The binder, a nanobody, covers a mostly helical surface of a DUF3887 domain-containing protein from Pseudodesulfovibrio, where charged and polar side chains mingle with nonpolar ones and loops border the helices. Every structure and binding effect described here is predicted by computation, with no experimental measurement behind it.

Target sequence: MRIRYYLATGLLVLLLASPSPSAAFEASGWKQQGPEFHAEQFFDLMVEGRVEDAFKTLMGKERTDTVIELKQELERECEKSGNPLGYEQIFKQRVGKSLIRLRYLLLFPKMPKTFDIYYYNPDGQGWNLRTFTYGRDIKSAFNQ

Starting nanobody: EVQLVESGGGLVQAGGSLRLSCVASGITISTAYLAWYRQPPGNERDWVATIYRSGTEYADSVKGRFTVSRDNAKNTLYLQMNSLEPEDTATYYCWDIINQIWGQGTLVTVSS

Residues are numbered sequentially along each chain, without an antibody scheme. Each variant carries replacements in the nanobody and is compared with the reference, the best design up to that point.

Problem: What do T31→I in CDR1 and I97→R in CDR3 do together?

Solution: The variant ranks far lower, with no reliable pose. In the reference, T31 hydrogen-bonds through its backbone to the target's R50, and I97 rests against the target's Q41. Burying a charge at 97 could be costly, but neither replacement can be blamed alone.

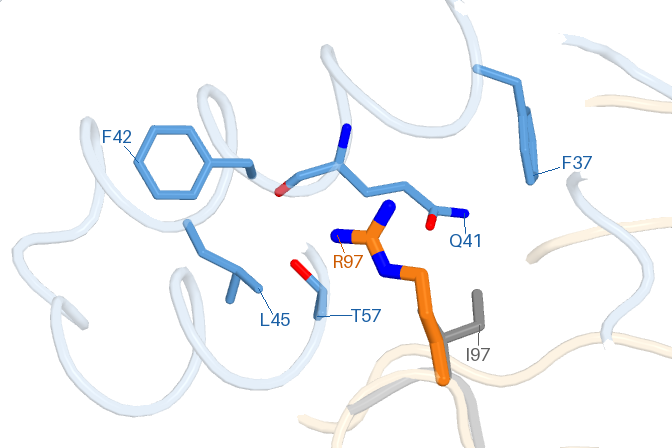
I97→R overlaid on the reference pose near target F37, Q41 and L45, with the old side chain gray, the new one orange and target residues blue. Throughout, dashed lines are the polar contacts of just the one model drawn; only those that persist from model to model count as bonds in the text.

Problem: How does Y33→N in CDR1 fare?

Solution: Computed binding drops sharply, and the nanobody's placement becomes uncertain. The tyrosine lies against the target's D44, L45 and E48 and hydrogen-bonds to E48. Asparagine is probably too short to do either job well.

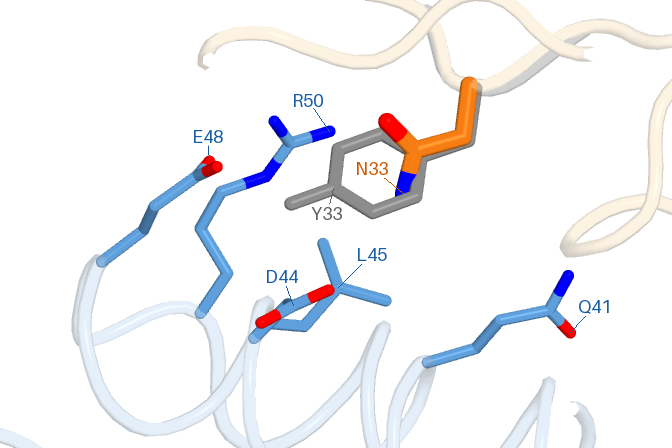
Y33→N superimposed on the reference pose beside target D44, L45 and E48.

Problem: What follows from I97→M in CDR3?

Solution: The predicted effect is positive, and this variant becomes the reference. Isoleucine packs only against the target's Q41, whereas methionine also reaches F37, plausibly because its unbranched chain is longer and more flexible. The nanobody's Q100 gains a hydrogen bond to target S28, while its T50 loses touch with F37.

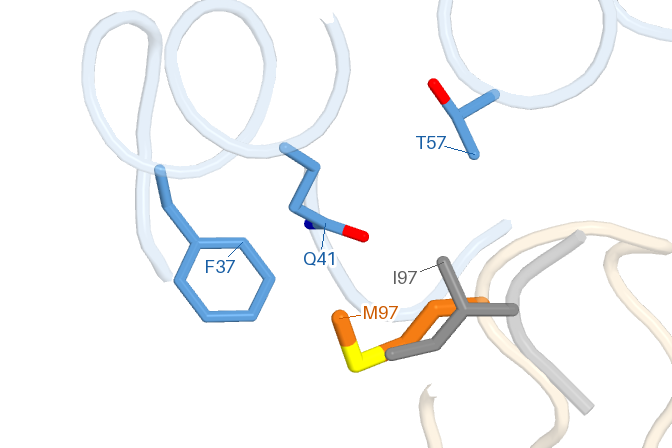
I97→M with target F37, Q41 and T57.

Problem: How does the design respond to Y33→R?

Solution: It ranks lower. Arginine keeps the contact with target L45 and forms a salt bridge with E48, but it gives up the ring's packing on D44 and E48. It also brings positive charge close to the target's R50, which may offset the new bridge.

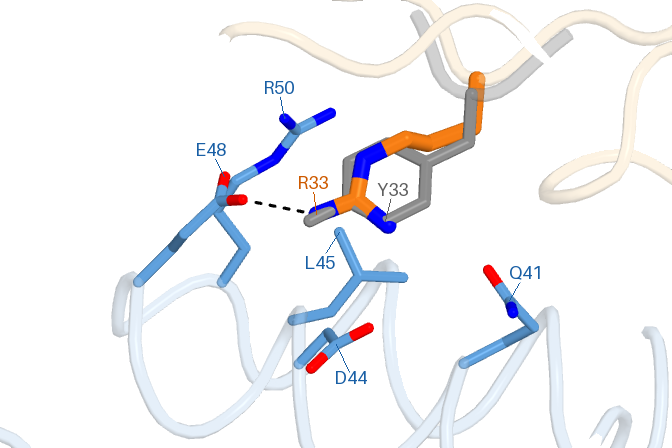
Y33→R among target D44, L45, E48 and R50.

Problem: What is the effect of I98→W in CDR3?

Solution: It is predicted to destabilize the complex severely, leaving no trustworthy pose. Isoleucine nestles among the target's L45, D53, K56 and T57, a space that may be too small for tryptophan's double ring.

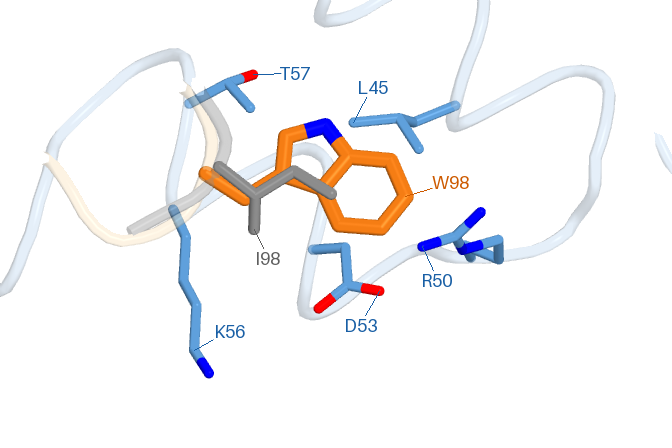
I98→W laid over the reference pose near target L45, D53, K56 and T57.

Problem: What happens with Y33→F and M97→I combined?

Solution: The variant ranks much lower and cannot be placed with confidence. Phenylalanine lacks the hydroxyl that bonds to target E48, and isoleucine undoes the replacement that reached target F37. Since the starting design has I97 and does settle on the target, the missing hydroxyl probably contributes.

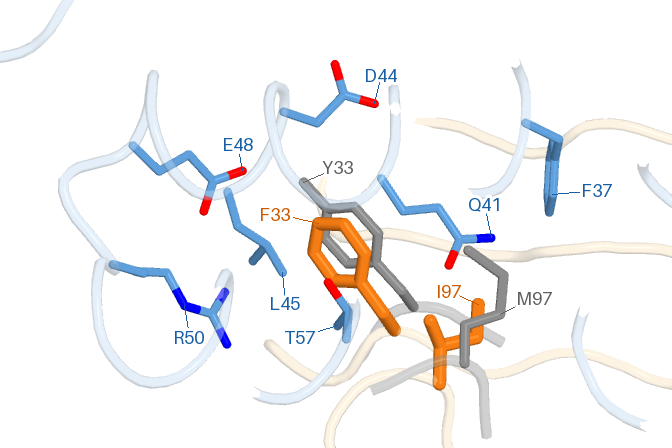
Y33→F and M97→I with target F37, Q41, L45 and E48.

Problem: Where does M97→Y leave the design?

Solution: Computed binding is essentially unchanged, so the reference keeps methionine. Tyrosine preserves the packing on target F37 and Q41, adds W30 and hydrogen-bonds to Q33. The nanobody's Y37 also bonds to target Q33, and its T50 regains F37. The site appears to have room for a ring, though the contacts do not explain why these additions bring no gain.

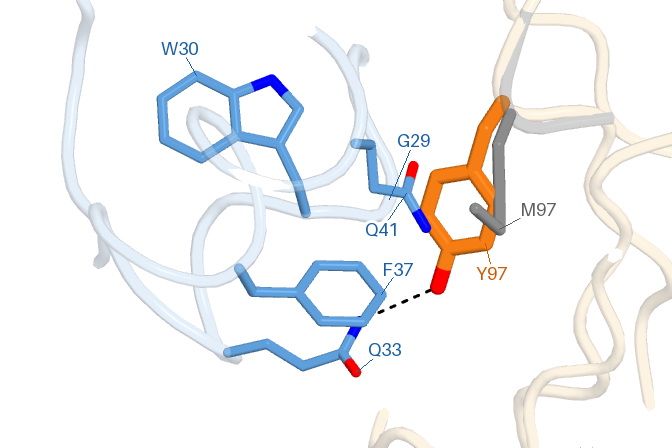
M97→Y beside target W30, Q33, F37 and Q41.

Problem: What comes of I98→L with N99→E, both in CDR3?

Solution: The predicted effect is strongly negative, and no dependable pose emerges. Leucine branches differently from the isoleucine that fits against target L45, D53, K56 and T57. N99 only grazes target K56; glutamate could pair with that lysine, but might be repelled by nearby D53. Either replacement could be responsible.

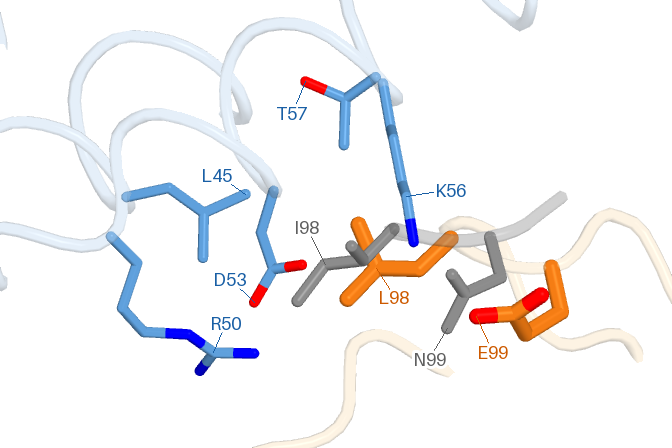
I98→L and N99→E near target L45, D53, K56 and T57.

Problem: How do T31→N in CDR1 and Y52→S in CDR2 affect the complex?

Solution: They are predicted to stabilize it, and both pass into the reference. N31 keeps the backbone hydrogen bond to target R50 and now packs against that residue too. Y52 merely brushes target F37, and the smaller serine brushes Q41.

Farther away, the framework's E44 forms a salt bridge with target K31, and its D46 and the backbone of its W47 hydrogen-bond to target Q32, while Q100 loses its bond to target S28. The nanobody may be seating itself a little differently, but the credit cannot be divided between the replacements.

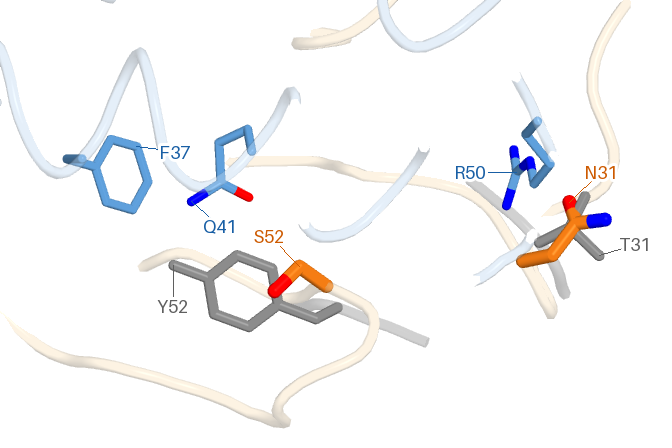
T31→N and Y52→S with target F37, Q41 and R50.

Problem: What does M97→I do on its own in this background?

Solution: Computed binding goes down steeply. Methionine here touches the target's W30, F37 and Q41, and isoleucine retains only Q41. The nanobody also loses its E44 salt bridge to target K31, its T50 contact with F37 and its W95 contact with W30. Reach at 97 thus seems to support neighbouring contacts as well.

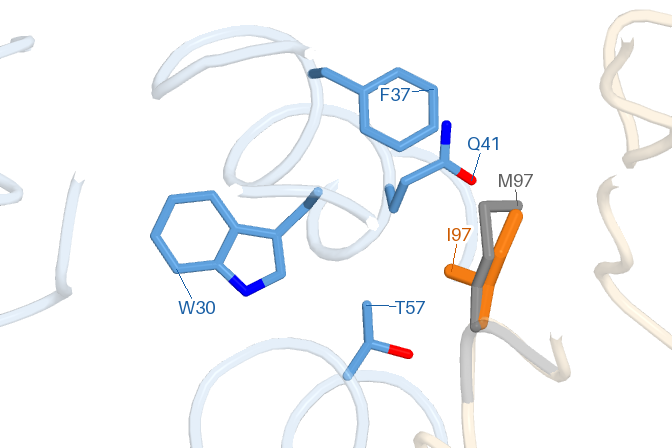
M97→I next to target W30, F37 and Q41.

Problem: How does W95→Y in CDR3 compare?

Solution: This variant ranks far lower. Tryptophan lies against the target's loop at G29 and W30, while tyrosine scarcely meets S28. The nanobody's I98 picks up target T57, but M97 loses target W30, and the framework's E44 and D46 let go of target K31 and Q32. The broader ring probably anchors this side of the interface.

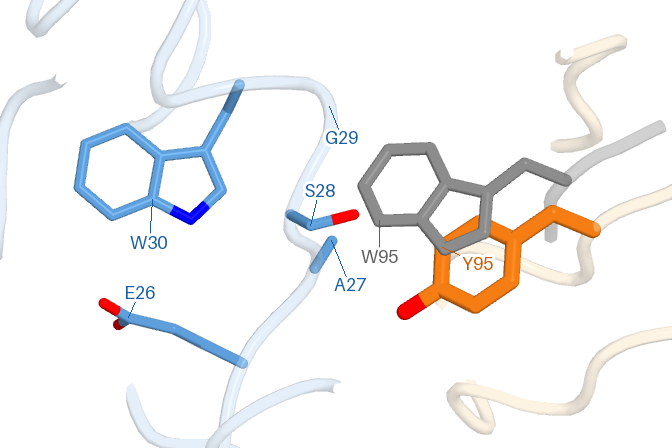
W95→Y alongside target S28, G29 and W30.

Problem: What results from Y33→I together with S54→N in CDR2?

Solution: The predicted effect is negative. Isoleucine packs on target Q41 and L45 but loses D44 and E48. N54 hydrogen-bonds to target D44, which serine only skims. New contacts form with target Q33 and H38, yet N31 stops packing on target R50 and the E44 and D46 links to target K31 and Q32 disappear. Losing tyrosine is a likely cost, although the replacements are not separated.

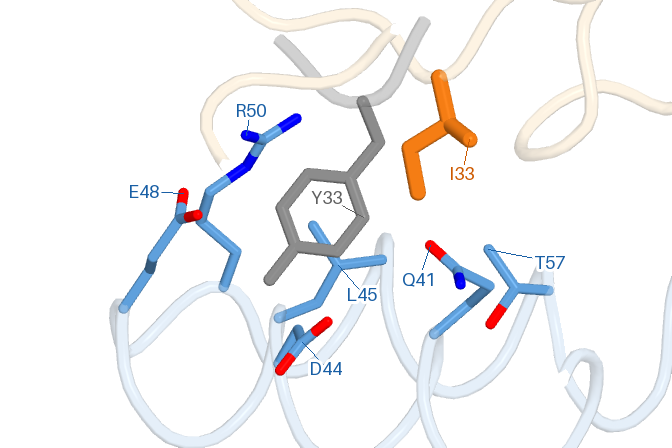
Y33→I among target Q41, D44, L45 and E48.

Problem: What do N31→W in CDR1 and Q100→K in CDR3 bring?

Solution: Computed binding falls a long way, with no convincing pose. N31 sits against target R50, and Q100 hydrogen-bonds to the backbone of target K56 and T57. Tryptophan might crowd the first site, or lysine might be repelled by K56 at the second.

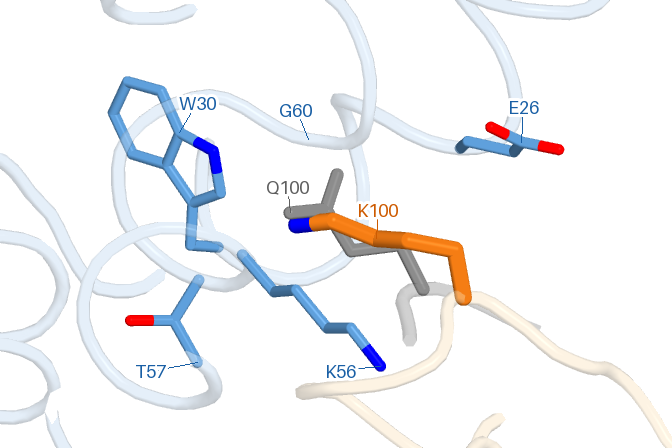
Q100→K near target K56, T57 and G60.

Problem: How do T50→P and S52→E in CDR2 turn out?

Solution: The pair is predicted to destabilize the complex greatly. Neither new residue holds a lasting target contact, whereas T50 packs on target F37 and S52 skims Q41. The nanobody's T56 takes over F37 and its M97 reaches target T57, but Y33 loses its packing on target D44 and E48, N31 loses its packing on target R50, and R53 nears that like-charged residue. Proline may distort the strand, though glutamate could share the blame.

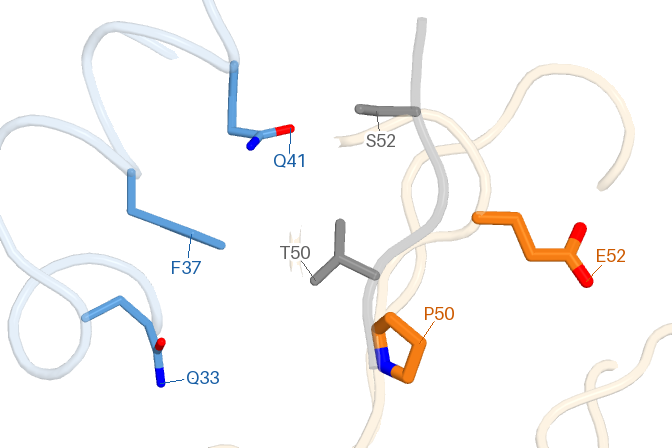
T50→P and S52→E with target Q33, F37 and Q41.

Problem: What is the outcome of Y33→T with N99→D?

Solution: The variant ranks much lower, and the pose moves. Threonine trades tyrosine's contacts with target D44, L45 and E48 for a hydrogen bond to Q41. D99 turns a glancing contact with target K56 into a salt bridge, and T50 bonds to target Q33. These gains apparently cannot make up for the missing ring, N31's lost packing on target R50 and the broken framework links to target K31 and Q32.

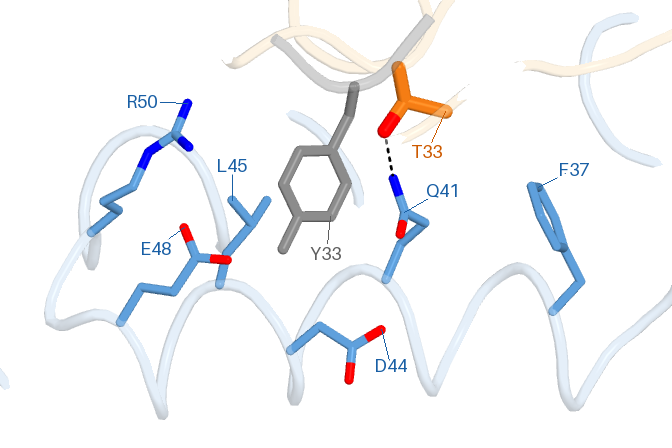
Y33→T beside target Q41, D44, L45 and E48.

The best design overall carries T31→N, Y52→S and I97→M. It ranks far higher than the start, and its interface is predicted with confidence.

Final nanobody: EVQLVESGGGLVQAGGSLRLSCVASGITISNAYLAWYRQPPGNERDWVATISRSGTEYADSVKGRFTVSRDNAKNTLYLQMNSLEPEDTATYYCWDMINQIWGQGTLVTVSS

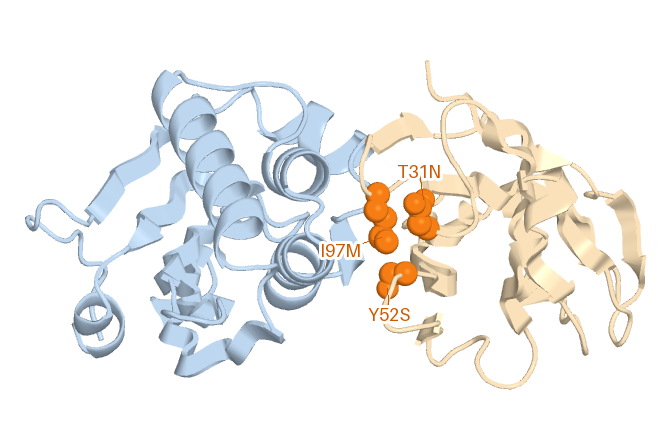
The whole final complex, with the target pale blue, the nanobody pale orange and the side chains that differ from the start as orange spheres.

For this target, the predictions favor tyrosine at nanobody position 33, packing on target D44, L45 and E48 and bonding to E48. They favor tryptophan at 95 against the target's G29 and W30, and a long, uncharged side chain at 97 that reaches target F37, with methionine and tyrosine about equal. N31 and S52 are favored as a pair, accompanied by framework contacts with target K31 and Q32. I98, Q100 and T50 are best kept, although the last two are only replaced alongside other residues.

The predictions argue against shorter or positively charged side chains at 33, isoleucine at 97, a smaller ring at 95 and tryptophan at 98. They also discourage giving up established packing for a new salt bridge or hydrogen bond.